The target is a response regulator from an unclassified Rhizobium, and the sequence used may represent one domain of the protein.

Target sequence: MKLRVLIADESEAVRKIAADILGQMGYDCGQCATTLEALARSDAQMPDALIVDSAMTGALDLIRAVRSMRDGRRPLILYSLVKADLRCLMAGKTAGASDFLLKPFDRKVLAAAFSAIPSMEAVA

The starting design was a 74-residue minibinder: NSEEENVPLTPELEKLKKKLVEELAKRKFKSDSQALIFAVNFLFKDYPLDPDSPELFKMVKEALKEAKEEKKKQ

In silico complex, binder last:
Amino acid sequence: MKLRVLIADESEAVRKIAADILGQMGYDCGQCATTLEALARSDAQMPDALIVDSAMTGALDLIRAVRSMRDGRRPLILYSLVKADLRCLMAGKTAGASDFLLKPFDRKVLAAAFSAIPSMEAVA
Amino acid sequence: NSEEENVPLTPELEKLKKKLVEELAKRKFKSDSQALIFAVNFLFKDYPLDPDSPELFKMVKEALKEAKEEKKKQ
Repeated sequence: MKLRVLIADESEAVRKIAADILGQMGYDCGQCATTLEALARSDAQMPDALIVDSAMTGALDLIRAVRSMRDGRRPLILYSLVKADLRCLMAGKTAGASDFLLKPFDRKVLAAAFSAIPSMEAVA
Repeated sequence: NSEEENVPLTPELEKLKKKLVEELAKRKFKSDSQALIFAVNFLFKDYPLDPDSPELFKMVKEALKEAKEEKKKQ
């Protein structure tokens, strides 16, 4: 059974690039344009990983809300950034992000970030 | 300079900074962004962090500088 990834980013182009690459790696990807959509889908069925774009309104609230759900400690939550700055990194980690994902995305960036998911290489 | 740089570190944060400097100095990072991400991940492993804490920000900045200086001595 494929691991499930939700990609929360307001940019359709970014969501499509990430979903295409992760799909080639064997993940089942859902795309969310808003934090509200991502929250609702996580509540309905907790993903194995969640990518949250830091530029979205309510991005940190989304992370905190998912972590507060019944199965909320399970997913790998990646906080997606254009530029690493200490305040942003601290806020993401405090909200409950597992790790960070620096844009722009390509196969190397995504493979490195998803290396913490045990079944990634079992599907390739 | 910000006023945050003049806040003294608590003894607990000084001890943590020393550990962070040691870990940073052991490693080679491809970028400053990667070093910063490592530092945040290291600190958050066992310590609750306050993103508004000027002491913690000061400690991280000092640790990054000190680790670079340690590498130059070697």

The site on the target comprised a helical face (Leu86, Arg87, Leu89, Met90, Ala91, Lys93 and Thr94), an adjacent strand (Asp99, Phe100 and Leu102) and loop residues Ala84, Asp85 and Ser98. The binder met it with its second and third helices and the loop between them. All structures and binding changes described here were computed, and none was observed experimentally. Each variant was made from the running best, initially the starting design, and compared with it.

The first variant carried I37Y, in the binder's second helix, where Ile37 lay against target Leu89, Phe100 and Leu102. The mutation was predicted to be a large loss for binding. Tyr37 kept Leu89 and Phe100 and reached Ala84 but no longer touched Leu102, and binder Leu36 lost contact with target Asp85. The long, hydroxyl-bearing ring probably fitted this hydrophobic patch less well than the compact, branched isoleucine. The starting design was retained.

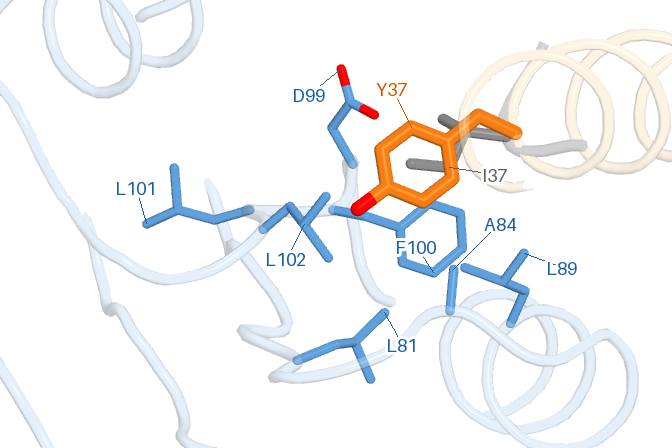
I37Y near target Ala84, Leu89, Phe100 and Leu102, with the old side chain in gray, the new one in orange and target residues in blue. Here and below, any dashes link polar atoms that lie close in one sampled model; only those that persist from model to model count as bonds in the text.

F44Y added a hydroxyl to binder Phe44, which rested on target Lys93 and Thr94 from further along the same helix. With this mutation, predicted binding held steady. Tyrosine kept both contacts, suggesting that the ring served as before and the hydroxyl added little. Elsewhere, binder Lys30 came near the similarly charged target Lys108. The mutation was not kept.

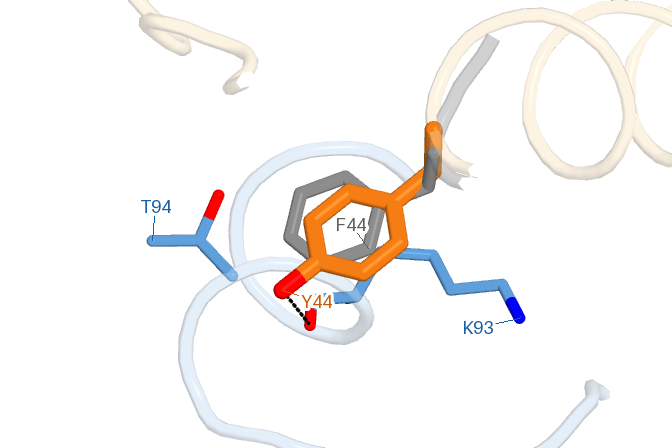
F44Y beside target Lys93 and Thr94.

L36R placed a charged side chain in the second helix, where binder Leu36 touched target Ala84, Asp85, Leu86 and Leu89. Per the model, it probably did not alter affinity for the target. Arg36 hydrogen-bonded to the Ala84 backbone and stayed against Leu86, while binder Phe44 gained contact with target Met90. These interactions may have offset the lost packing with Asp85 and Leu89. The running best was unchanged.

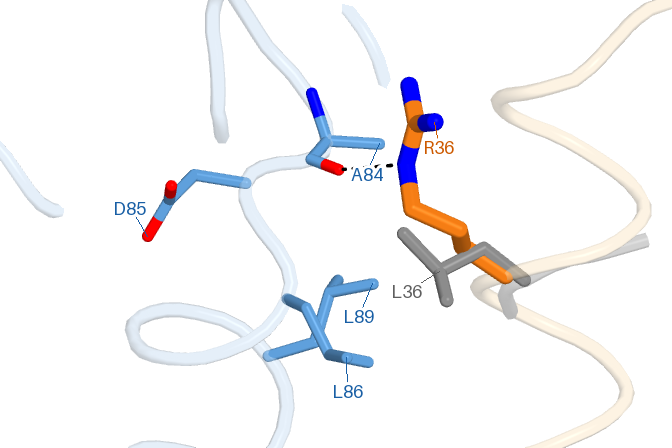
L36R with target Ala84, Asp85, Leu86 and Leu89.

In the third helix, F57L replaced binder Phe57, whose ring lay against target Leu86 and Arg87. The mutation was computed to be binding-neutral. Leu57 retained only the Leu86 contact, which suggested that the ring's contact with Arg87 contributed little in this design. It was not carried forward.

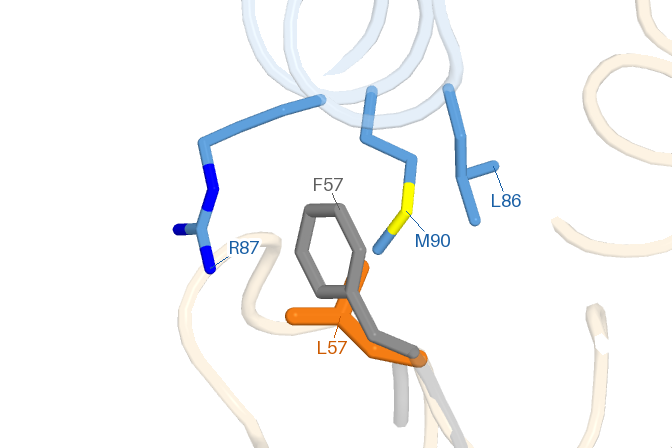
F57L near target Leu86, Arg87 and Met90.

F57R exchanged the same ring, with its contacts to target Leu86 and Arg87, for a long basic side chain. Introducing it left modelled binding about level. Arg57 lay against Leu86 and brought its positive charge near that of Arg87. Its aliphatic stem may have stood in for the ring, and any repulsion carried no evident net cost. The starting design remained the running best.

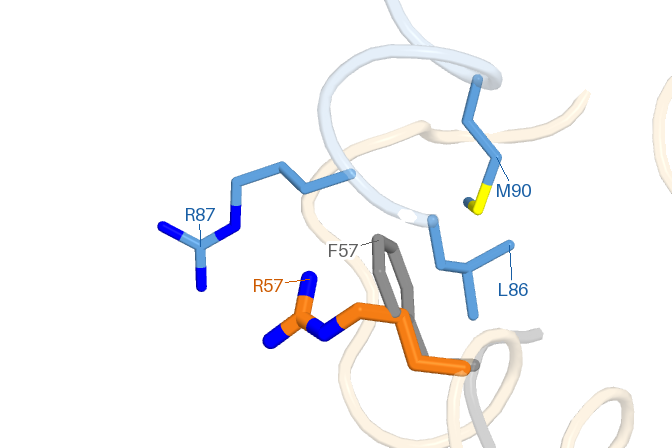
F57R alongside target Leu86, Arg87 and Met90.

L36I substituted an isomer for binder Leu36, the residue touching target Ala84, Asp85, Leu86 and Leu89. The model indicated that affinity was probably unaffected. Ile36 held on to both leucines but not to Ala84 or Asp85, and binder Phe44 again reached target Met90. The remaining hydrophobic packing appeared sufficient, but the mutation was not adopted.

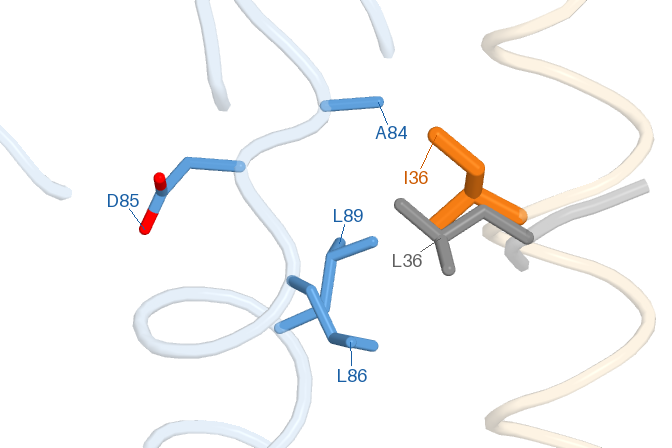
L36I among target Ala84, Asp85, Leu86 and Leu89.

L36K put lysine in place of the same leucine, next to target residues 84 to 86 and Leu89. It was predicted to be neutral for binding. Lys36 touched only Ala84, hydrogen-bonding to its backbone, and binder Phe44 once more met target Met90. Position 36 thus seemed able to trade hydrophobic packing for a backbone hydrogen bond without much consequence. Leu36 was retained.

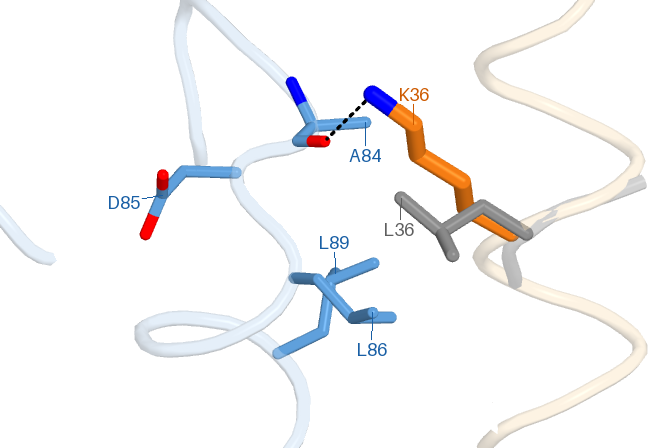
L36K with target Ala84, Asp85, Leu86 and Leu89.

L56H altered binder Leu56, a third-helix residue in contact with target Met90. Introducing it gave tighter predicted binding. His56 had no persistent contact with the target, while binder Phe44 now lay against Met90. Removing the leucine may have let neighboring residues settle differently around the methionine. However, the same Phe44 contact had appeared in the position 36 variants without benefit, so the contacts did not fully explain the gain. This variant became the running best.

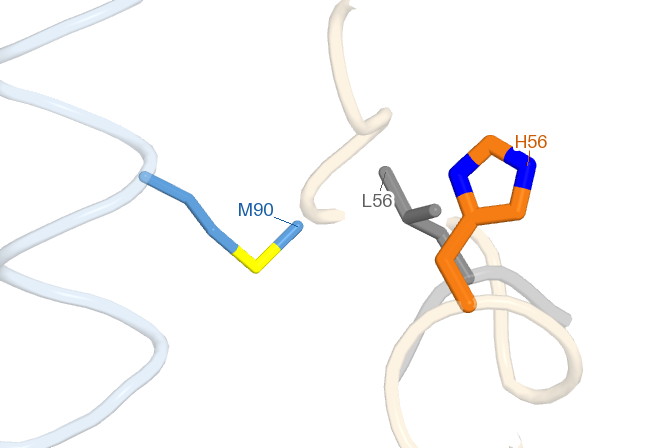
L56H near target Met90.

F44Y was then made in the His56 background, where binder Phe44 touched target Met90 and Lys93. According to the model, it probably left affinity unchanged. Tyr44 kept these contacts, added Thr94, and hydrogen-bonded to both Thr94 and the Met90 backbone. The new bonds may only have repaid the cost of removing the hydroxyl and its partners from water. The mutation was not kept.

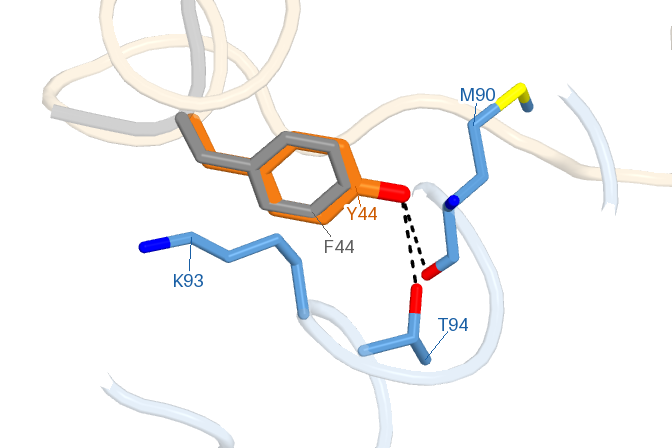
F44Y beside target Met90, Lys93 and Thr94.

S33W introduced a large aromatic side chain in the second helix, where binder Ser33 only grazed target Ala84 and Leu102. It was a predicted loss for binding. Trp33 rested against Ala84 alone, suggesting that this edge of the site offered no pocket for an indole ring. The L56H design remained the running best.

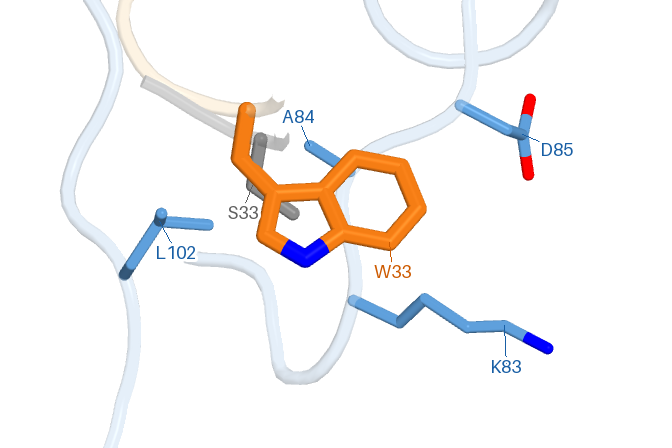
S33W near target Lys83, Ala84, Asp85 and Leu102.

F57W enlarged binder Phe57, which in the running best touched target Leu86, Arg87 and Met90. With this mutation, modelled binding became looser. Trp57 had the same partners, so the contacts did not account for the decline. The bulkier, rigid ring may have been harder to accommodate than the other side chains tried here. It was discarded.

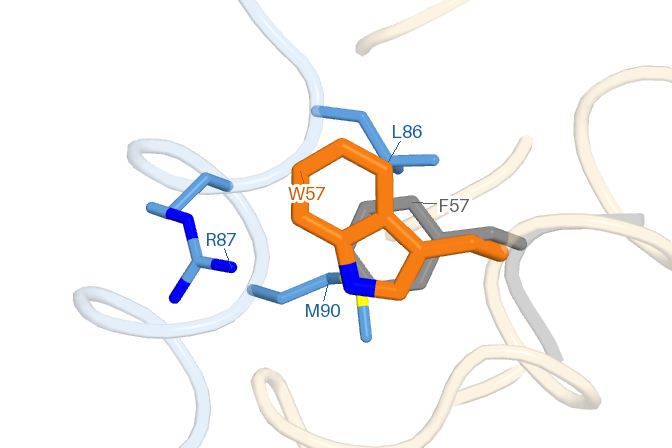
F57W against target Leu86, Arg87 and Met90.

F44L replaced the ring of binder Phe44, lying against target Met90 and Lys93, with a branched aliphatic group. Per the model, it probably lowered affinity for the target by a large margin. Leu44 touched only Lys93, and binder Val40 gained contact with Met90. Leucine's shape may have suited this spot poorly, although the lost Met90 contact alone did not explain so large a change. Phe44 was retained.

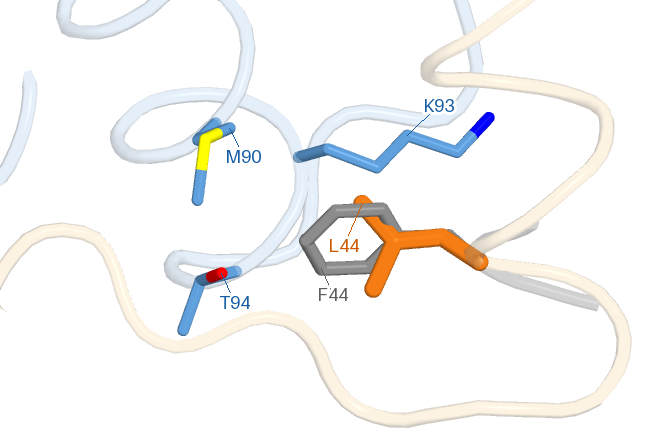
F44L with target Met90, Lys93 and Thr94.

F57R was next made alongside His56, replacing the phenylalanine that touched target Leu86, Arg87 and Met90. It was computed to be a gain for binding. Arg57 kept these partners despite placing its charge near Arg87. Contacts also formed between binder Val40 and target Met90, binder Pro51 and target Ala91, and binder Lys61 and target Leu86. The flexible side chain may have allowed the binder to seat more closely along the target helix. Because the same mutation had been neutral with Leu56, its benefit appeared to depend on His56. The L56H/F57R design became the running best.

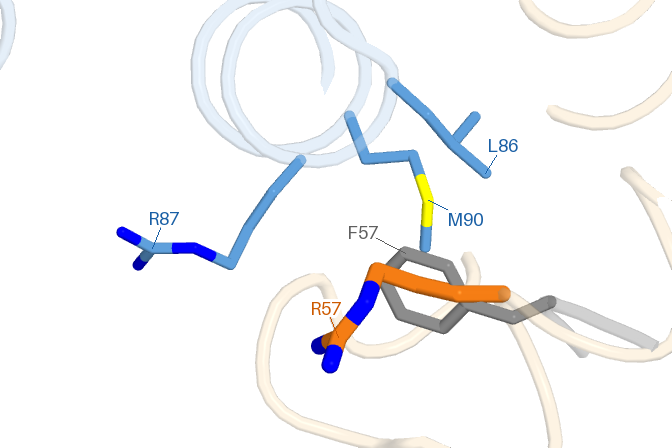
F57R in the His56 background, with target Leu86, Arg87 and Met90.

E70I changed binder Glu70, a third-helix residue with no lasting target contact. Introducing it left predicted binding essentially as it was. Ile70 also stayed clear of the target, so the added hydrophobic surface presumably had nothing to bind. The mutation was not carried forward.

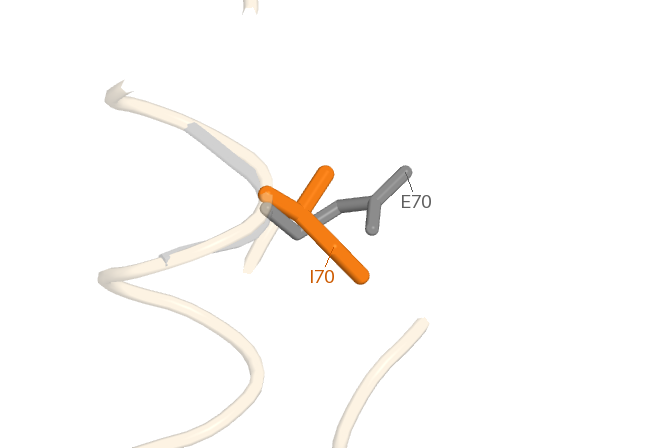
E70I, with no target residue close enough to be drawn.

E4F altered binder Glu4, in the N-terminal loop, which likewise had no regular partner on the target. The model suggested that affinity probably did not change. Phe4 formed no stable contact either, consistent with this position lying outside the interface. The running best was unchanged.

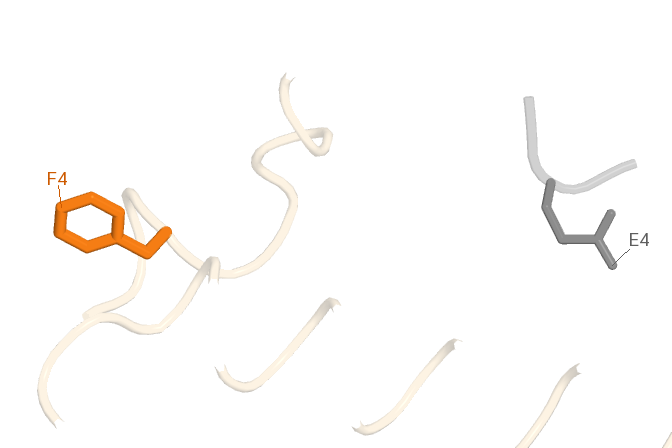
E4F, with the old binder superposed on the new pose and no target residue near enough to be drawn.

F44S removed the ring of binder Phe44 from its place against target Met90 and Lys93. The mutation was predicted to be binding-neutral. Ser44 touched only Lys93, and binder Arg57 lost its packing against target Arg87, but the backbone of binder Leu49 formed a hydrogen bond with target Thr94. The small serine may have let the loop approach and compensate in a way that leucine had not. The two were tested in different backgrounds, however, so Arg57 could also have contributed to the tolerance. The mutation was not adopted.

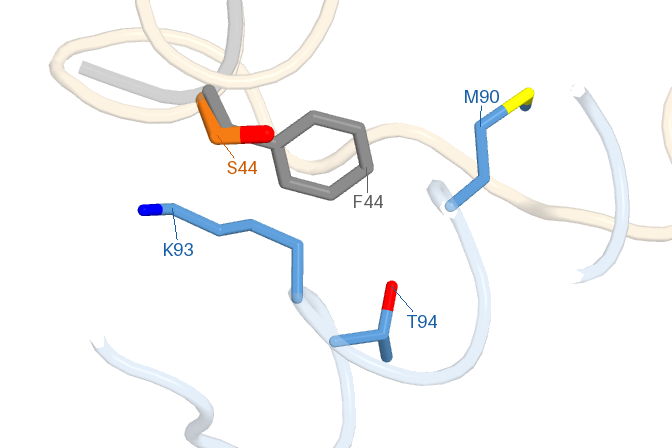
F44S near target Met90, Lys93 and Thr94.

The best design overall was L56H/F57R, which was predicted to bind far better than the starting design and had a confidently modelled interface.

Final sequence: NSEEENVPLTPELEKLKKKLVEELAKRKFKSDSQALIFAVNFLFKDYPLDPDSPEHRKMVKEALKEAKEEKKKQ

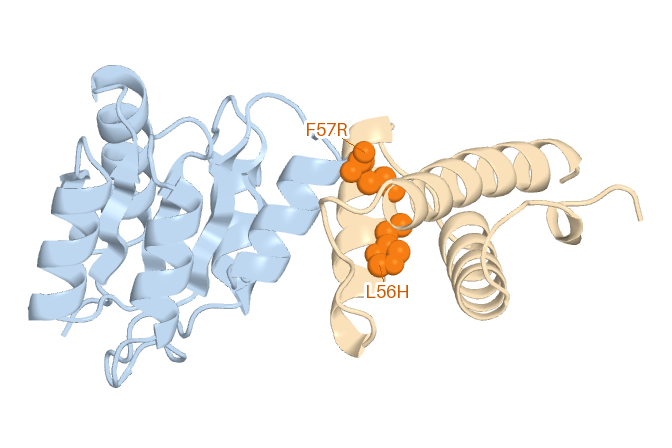
The final complex, with the target in pale blue, the binder in pale orange and the side chains changed by L56H/F57R as orange spheres.

Taken together, the predictions favored a binder that covered target Leu86, Leu89, Met90, Phe100 and Leu102 with well-fitted, mostly nonpolar side chains. Binder Ile37 and Val40 covered Leu89 and Phe100, Leu49 and Pro51 met Met90, and Val60 and Lys61 lay against Leu86. Polar anchors came from binder Asn41, hydrogen-bonded to target Lys93 and Asp99, and binder Asp52, salt-bridged to target Arg87. Of these binder positions only 37 was varied, so the importance of the others was inferred from their contacts.

The predictions preferred compact isoleucine at binder position 37 and the pairing of histidine at 56 with flexible arginine at 57. Position 44 accepted phenylalanine or tyrosine, and also serine in the L56H/F57R design, while position 36 tolerated both aliphatic and basic side chains. The changes to avoid were tyrosine at 37, leucine at 44 and tryptophan at 33 or 57. Hydrophobic residues at positions 4 and 70, away from the target, brought no predicted benefit.